A tyrosine on one of the target's helices is the landmark of this site, where aromatic and aliphatic side chains mix with polar and charged ones. The target is a bacterial Sel1 repeat family protein, possibly just one domain of it, and the binder is a nanobody. Every structure and outcome here is computed, and none comes from an assay.

Target sequence: MILADYIAGEEANQRGDRQTAFQEFYAAAQKGDGRAYGKLGSMYLYGLGTKKDYHQAYIWFHMGYLTGERESERFRDAASSMMNRKEYLKAVDAAEIQRVKLNLGTEPPQQMPPKPNR

Starting nanobody: QVKLEESGGGSVQTGGSLRLTCAASGRTSSISQMGWFRQAPGKEREFVSGILVFVGLVGYADSVKGRFTISRDNAKNTVDLQMNSLKPEDTAIYYCAALEGLSWDEDPDKYDYWGQGTQVTVSS

A model of the two together, with the target as the first chain:
């Protein structure tokens, strides 16, 4: 069940076990658990538990963006800025393939503005 | 301008626990990573623990893994370090630090903001 993978990833993260956290968040993300998208993107962007990979970071931050994670848009764009045009276009194509695999929409859900914070 | 203020330091015996808190104030929206460093007398400042504030991914120095836990309270804009099973080797001034970049970094020279430090003393 995809819920167990995400929970195991968080448990590994809390104890600092980056390799296990990556493996579990990767599995959760591949199975469509949206809570894992931004975490997986970050692990690729920073090279935590895996080699740094801006192509993969772009893909998973884009999935996070499509589920309504506003910070994922910013980090997706940061990943794209680390790639040349050929690399970027390949990442866009790969992200579309991943979006279809995960059965996600082409735009984020309409969100109400967050309540004002102090 | 970002200001960081540590609290919770003190003296305990070997095996004891302390909880440090770092409160961040000012223009904190650009902070990507917060962390803790420590400096023992005659030694260089060394990384203890860090947290990516967006996603809550954490990291620890090998010497503290399994004993220390870092956490963040987004509502209070604080980062805590729970220190358990303390040893005399943990005696140091502990500094909160914050970084604006997009790299995970454990090098103190890469951190943009620093607190003034809080003393932790662990007696035999």
């Amino acid at each position: 069940m995809i819920l167990a993978d995400y929970i195991a990833g968080e448990e590994a993260n809390q104890r600092g076990d980056r390799q296990t956290a990556f493996q579990e968040f990767y599995a959760a993300a591949q199975k469509g658990d949206g809570r894992a998208y931004g975490k997986l993107g970050s692990m690729y962007l920073y090279g935590l538990g895996t080699k740094k990979d801006y192509h993969q970071a772009y893909i998973w931050f884009h999935m996070g963006y499509l589920t309504g994670e506003r910070e994922s848009e910013r980090f997706r764009d940061a990943a794209s800025s680390m790639m040349n045009r050929k690399e970027y276009l390949k990442a866009v194509d790969a992200a579309e393939i991943q979006r279809v695999k995960l059965n996600l929409g082409t735009e984020p859900p309409q969100q109400m503005p967050p309540k004002p914070n102090r | 301008q970002v200001k960081l203020e540590e609290s919770g330091g003190g003296s305990v015996q070997t095996g004891g626990s302390l909880r440090l808190t770092c409160a961040a104030s000012g223009r904190t929206s650009s902070i990507s990573q917060m962390g803790w460093f420590r400096q023992a007398p005659g030694k260089e400042r060394e990384f203890v623990s860090g947290i990516l504030v967006f996603v809550g991914l954490v990291g620890y120095a090998d010497s503290v893994k399994g004993r220390f836990t870092i956490s963040r309270d987004n509502a209070k804009n604080t980062v805590d370090l729970q220190m358990n099973s303390l040893k005399p080797e943990d005696t140091a001034i502990y500094y909160c630090a914050a970084l604006e970049g997009l790299s995970w970094d454990e090098d103190p020279d890469k951190y943009d903001y620093w607190g003034q430090g809080t003393q932790v003393t662990v007696s035999s």

Numbering runs sequentially along each chain, without an antibody scheme. At the start, the binder's L52 (CDR2) and its L102 and W104 (CDR3) meet that tyrosine, the target's Y46. Each design mutates the binder and is compared with the parent sequence, the best so far.

Would you expect L57F+V58A+L102P+W104D to destabilise the binder–target complex? Yes, it is likely much destabilised. In CDR2, F57 extends beyond the target's M43 to N13, F25 and L48, but A58 gives up the target's N13 for R18. In CDR3, P102 loses the backbone hydrogen bond to the target's Y46, and D104 makes no lasting contact. Stripping two hydrophobic side chains from around that tyrosine may be costly.

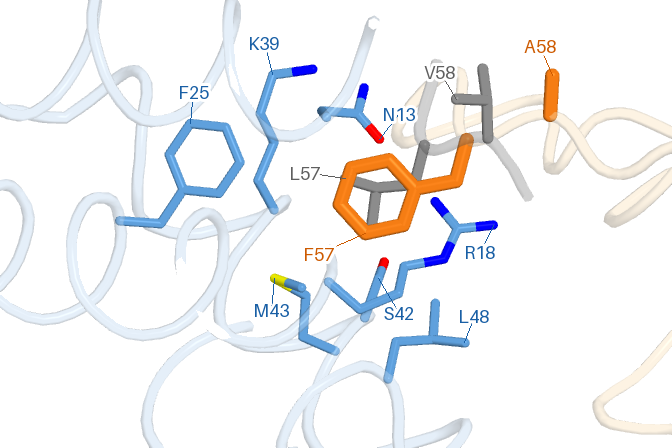
L57F+V58A near the target's N13, R18, F25 and M43, with old side chains gray, new ones orange and target residues blue. Here and below, any dashes link polar atoms that lie close in one sampled model; a bond that most other predictions lack is treated as absent in the text.

Would V55T+L102M be a predicted gain or loss for binding? A gain. T55 in CDR2 keeps valine's branched shape and its backbone hydrogen bond to the target's K39, though it leaves G38. The longer M102 retains the target's Y46, F75 and A78 and also reaches R74. Either mutation could be responsible, and both enter the parent sequence.

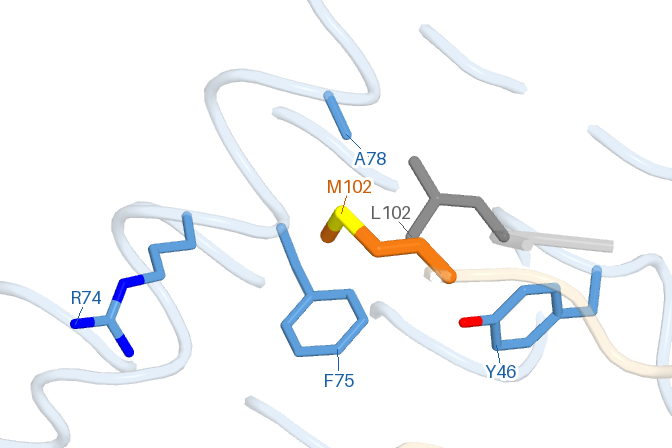
L102M beside the target's Y46, R74, F75 and A78.

Might L57R+S103N make this a weaker binder? Yes, a much weaker one is predicted, in a different pose. L57 lay against the target's S42, M43 and L48, whereas R57 forms salt bridges with D5 and E24, close to the like charge of K31. N103 in CDR3 moves from the edge of the target's Y46 to F22 and Y26. The original, largely nonpolar patch probably suits arginine poorly.

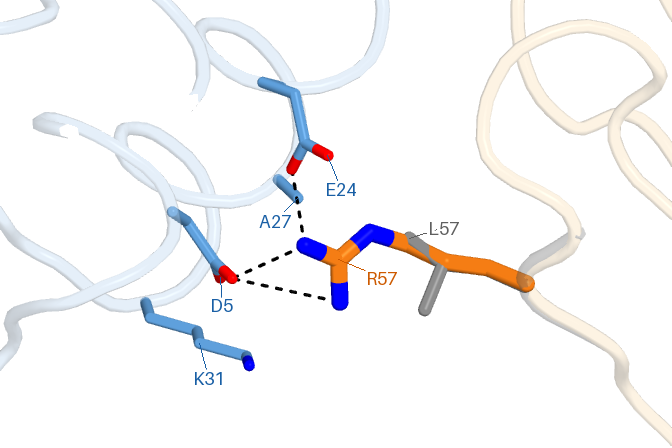
L57R near the target's D5, E24, A27 and K31, with the old binder laid onto the new pose.

Would you expect L57N+V58R to destabilise the complex? Yes, it is likely far less stable. N57 abandons the target's S42, M43 and L48 for K39. R58 keeps a backbone hydrogen bond to the target's N13, but loses the one to R18 and leans on Q14. New polar contacts elsewhere apparently cannot replace the hydrophobic ones.

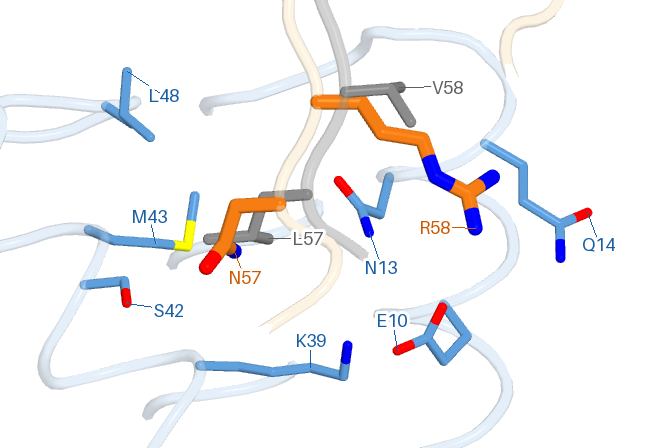
L57N+V58R near the target's N13, Q14, K39 and M43.

Would T55Q+G56R+L57Y+S103R be a gain or a loss? A large predicted loss, with no reliable placement of the binder. In the parent, T55, G56 and L57 fit against the target's K39, N13 and M43 respectively. Enlarging all three may overcrowd CDR2, though the added charge in CDR3 could also matter.

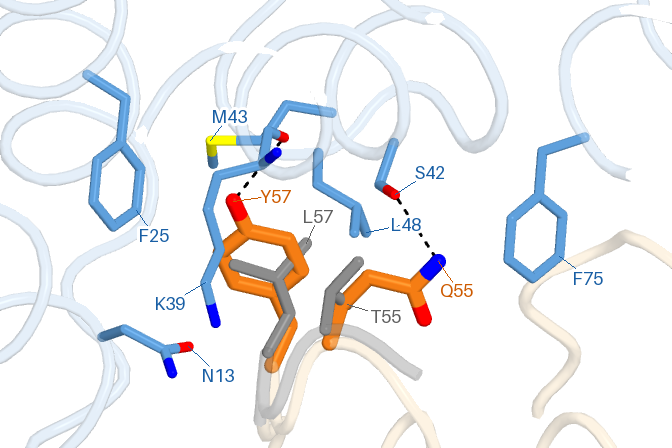
L57Y+T55Q near the target's N13, K39, S42 and M43.

Could you tell me whether V58D+G59N weakens predicted binding? Yes, greatly, and the binding pose is uncertain. V58 lay against the target's N13, while neighbouring G59 only grazed R18. Aspartate removes a nonpolar surface, and replacing glycine may restrict the backbone.

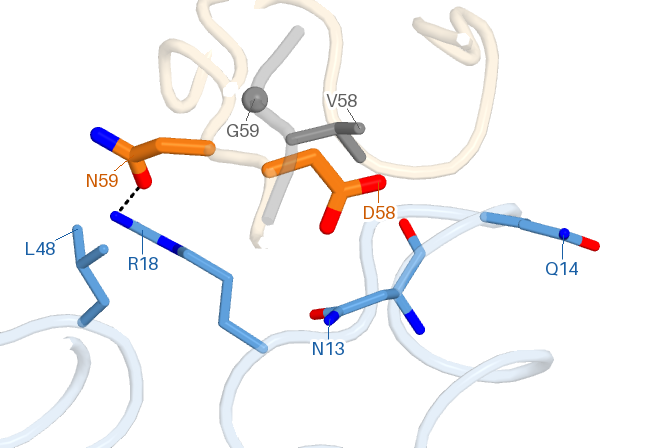
V58D+G59N near the target's N13, Q14 and R18.

Should we expect L52N+V58L to destabilise the complex? Yes, likely by a wide margin. L52 rested on the target's Y46, which the smaller, polar N52 hardly reaches. L58 keeps the target's N13 and adds Q14, but loses the hydrogen bond to R18. Weaker packing against the tyrosine is one plausible cause.

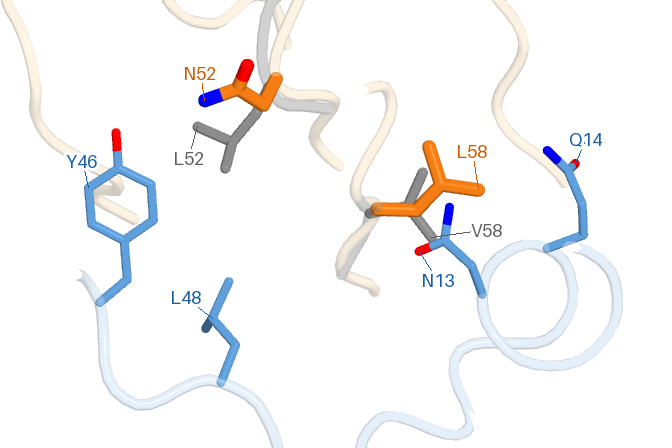
V58L+L52N near the target's N13, Q14, Y46 and L48.

Would G56L+S103P be a gain or a loss for binding? A predicted loss. L56 keeps glycine's backbone hydrogen bond to the target's N13, and P103, like the serine, only brushes Y46. The contacts offer no explanation, although both mutations limit backbone freedom.

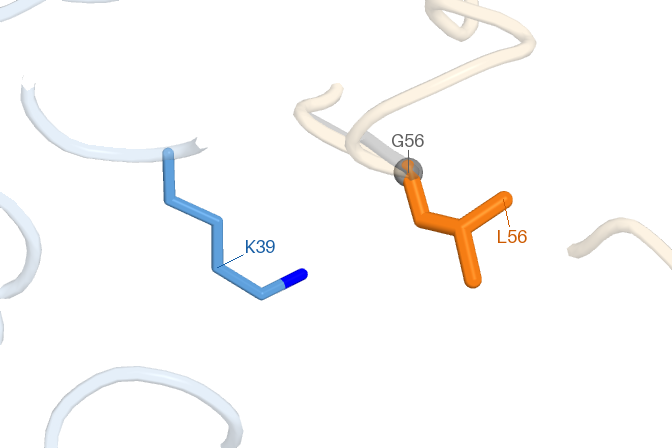
G56L beside the target's K39.

I wonder, does F54I+G56I make a weaker binder? Yes, far weaker in the prediction. The ring of F54 in CDR2 spanned the target's E69, E71, S72 and F75, while I54 reaches only E71 and F75. I56 still bonds to the target's N13, but the binder's M102 loses its hydrogen bond to Y46. A broad, flat side chain may cover this surface better.

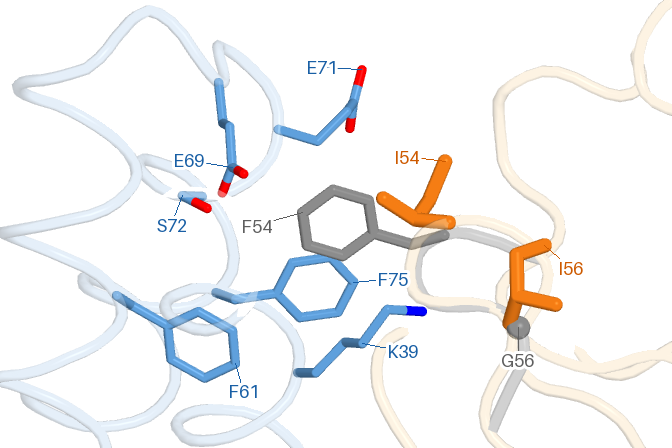
F54I+G56I near the target's K39, E69, E71, S72 and F75.

Would you expect M102L+S103A to destabilise the complex? No, stability likely stays about the same. L102 lets go of the target's R74 but keeps Y46, F75 and A78, and A103 remains peripheral. Either hydrophobic residue seems adequate at 102, and the parent sequence stands.

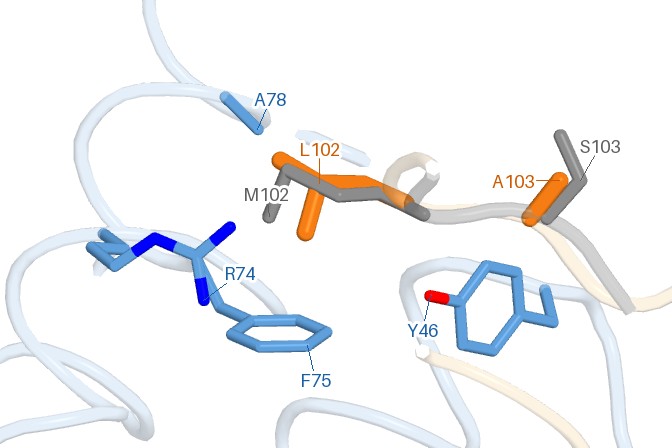
M102L+S103A near the target's Y46, R74, F75 and A78.

Would L52Q+L57F be a gain or a loss? A large loss is predicted. Q52 still meets the target's Y46, and F57 adds N13, F25 and K39 to leucine's partners. Wider contact need not mean better fit: the ring may crowd the site, or glutamine may be too polar against the tyrosine.

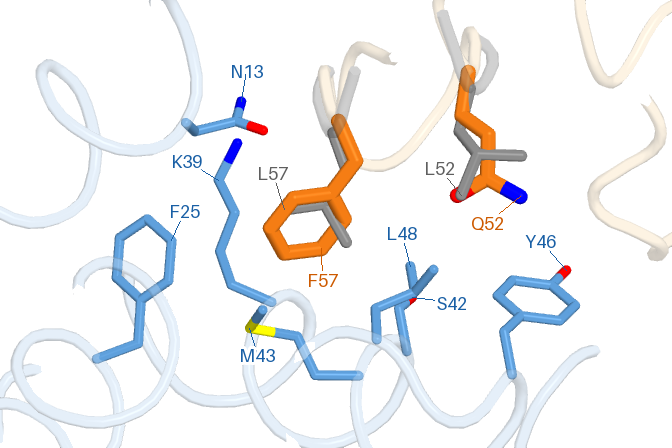
L57F+L52Q near the target's N13, F25, M43 and Y46.

Might L57W+G59R weaken the binder? Yes, predicted binding is much weaker, and no dependable pose emerges. Tryptophan may be too bulky for leucine's place by the target's M43 and L48, and R59 would bring positive charge near the target's R18.

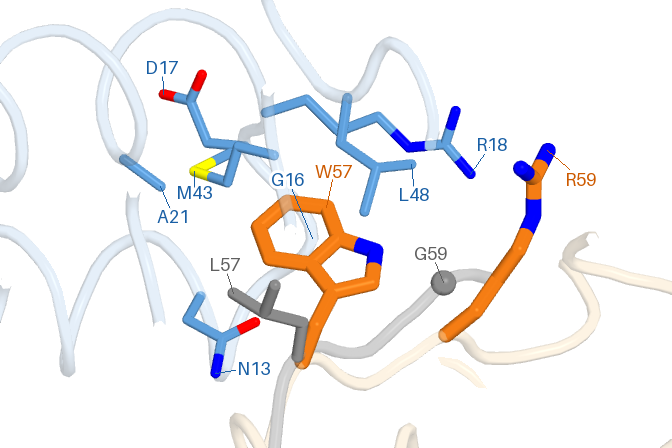
L57W+G59R near the target's N13, R18, M43 and L48.

Would you expect S32N+S103A to destabilise the complex? No, it is likely stabilised. S32 in CDR1 had no lasting contact, but the longer asparagine hydrogen-bonds to the target's R74. A103 still only skims Y46. The new bond is a plausible reason, though neither mutation is tested alone, and both join the parent sequence.

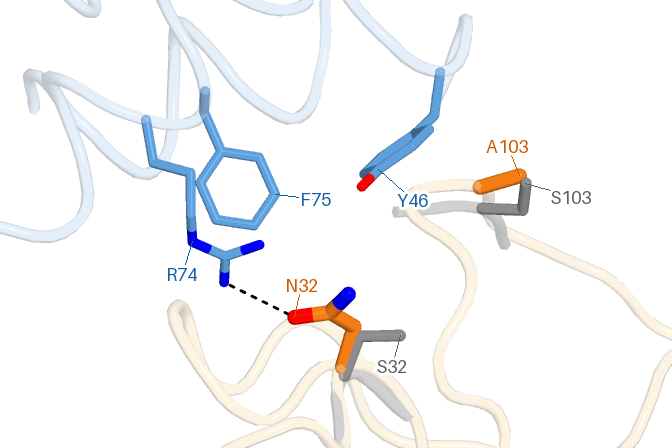
S32N+S103A near the target's Y46, R74 and F75.

Would I31T+M102L be a gain or a loss? A large predicted loss. Neither residue at 31, in CDR1, steadily touches the target, and L102 keeps methionine's partners while adding a backbone hydrogen bond to the target's Y46. These contacts do not explain the drop. Since leucine was tolerated at 102 earlier, I31 may help shape its loop.

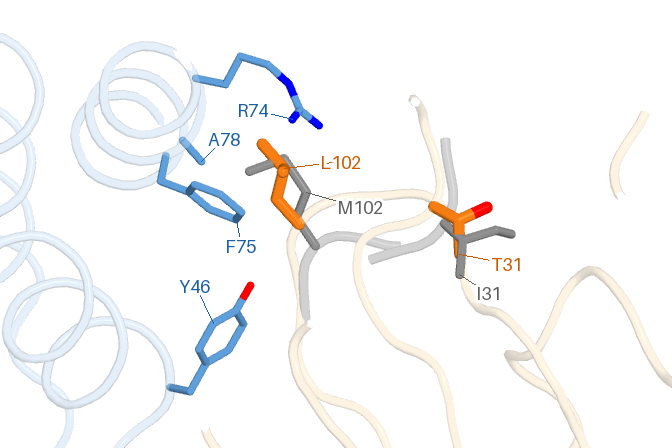
M102L+I31T near the target's Y46, R74, F75 and A78.

I was wondering whether Q33M+M102L+W104Y+K110G makes a weaker binder. Not weaker; it is predicted to be stronger. Y104 keeps tryptophan's contacts with the target's Y46 and L48, and its hydroxyl offers a partner for R18, with which it now hydrogen-bonds. The binder's E106 gains a salt bridge to that arginine, and its N32 switches from the target's R74 to Y46 and F75. L102 bonds to Y46 and keeps F75, but leaves R74 and A78. Positions 33 (CDR1) and 110 (CDR3) stay clear of the target. No single mutation can claim the credit, and all four carry forward.

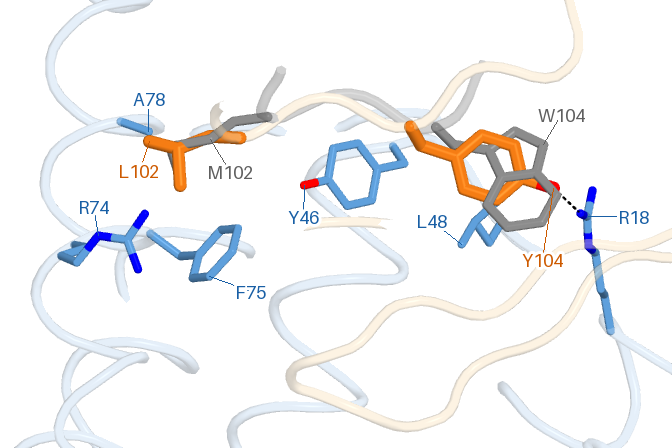
M102L+W104Y near the target's R18, Y46, L48 and F75.

Would you expect N32Y+F54R+G56Y+L57E to destabilise the complex? Yes, likely severely, and the binder cannot be placed with confidence. Charges replace the hydrophobic side chains that covered the target's F75 and M43, while bulky rings replace small residues bonded to Y46 and N13. Any of these could disrupt the fit.

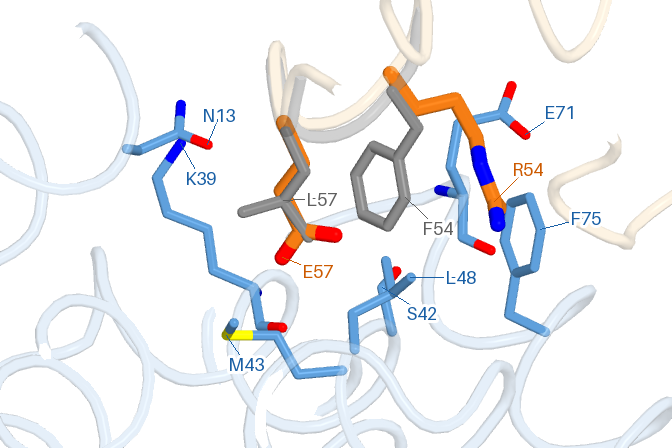
F54R+L57E near the target's K39, M43, E71 and F75, with the variant laid onto the earlier design's pose.

Would M33I+T55V+V58P+E106I be a gain or a loss? A large predicted loss. P58, lacking an amide hydrogen, loses the backbone hydrogen bond to the target's N13, and I106 forfeits the salt bridge to R18. V55 keeps the target's K39 and adds S42, while I33 merely grazes Y46. The binder's N32 returns from Y46 to R74, and its Y60 loses a hydrogen bond to Q14. The broken polar contacts are likely contributors.

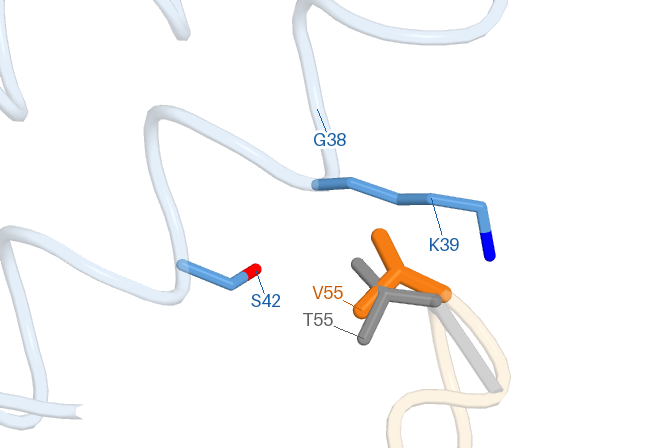
T55V beside the target's G38, K39 and S42.

The best design overall is the one made by Q33M+M102L+W104Y+K110G. It differs from the start by S32N+Q33M+V55T+S103A+W104Y+K110G and is predicted to bind far better, with a confidently modelled interface.

Final nanobody: QVKLEESGGGSVQTGGSLRLTCAASGRTSSINMMGWFRQAPGKEREFVSGILVFTGLVGYADSVKGRFTISRDNAKNTVDLQMNSLKPEDTAIYYCAALEGLAYDEDPDGYDYWGQGTQVTVSS

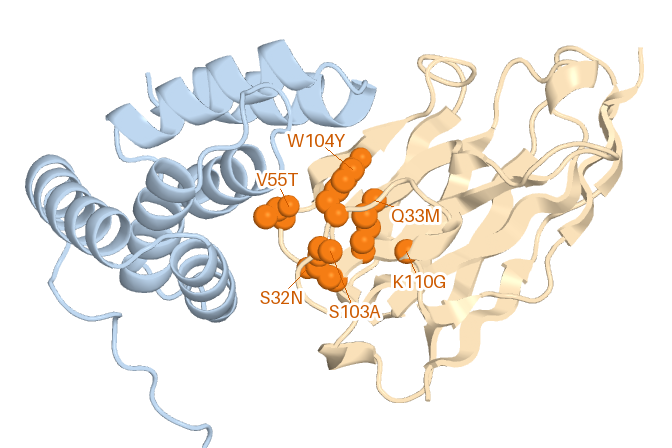
The final complex, with the target pale blue, the binder pale orange and side chains that differ from the start as orange spheres.

What, then, does this target want from a binder? The predictions favor hydrophobic cover around its Y46, M43 and F75, supplied by the binder's L52, aromatic F54, L57 and a leucine or methionine at 102. They favor a compact CDR2, with T55, G56 and V58 making backbone hydrogen bonds to the target's K39 and N13. Polar partners complete the interface: N32 for the target's Y46 or R74, Y104 and E106 for R18, and framework Y60 for the backbone of Q14.

Because mutations came in groups, the cautions are inferences. The predictions disfavor polar residues at binder position 52, bulky, polar or charged replacements for L57, large side chains at 56 and 59, and replacing F54 or V58. Even I31, which makes no steady contact, seems best left alone.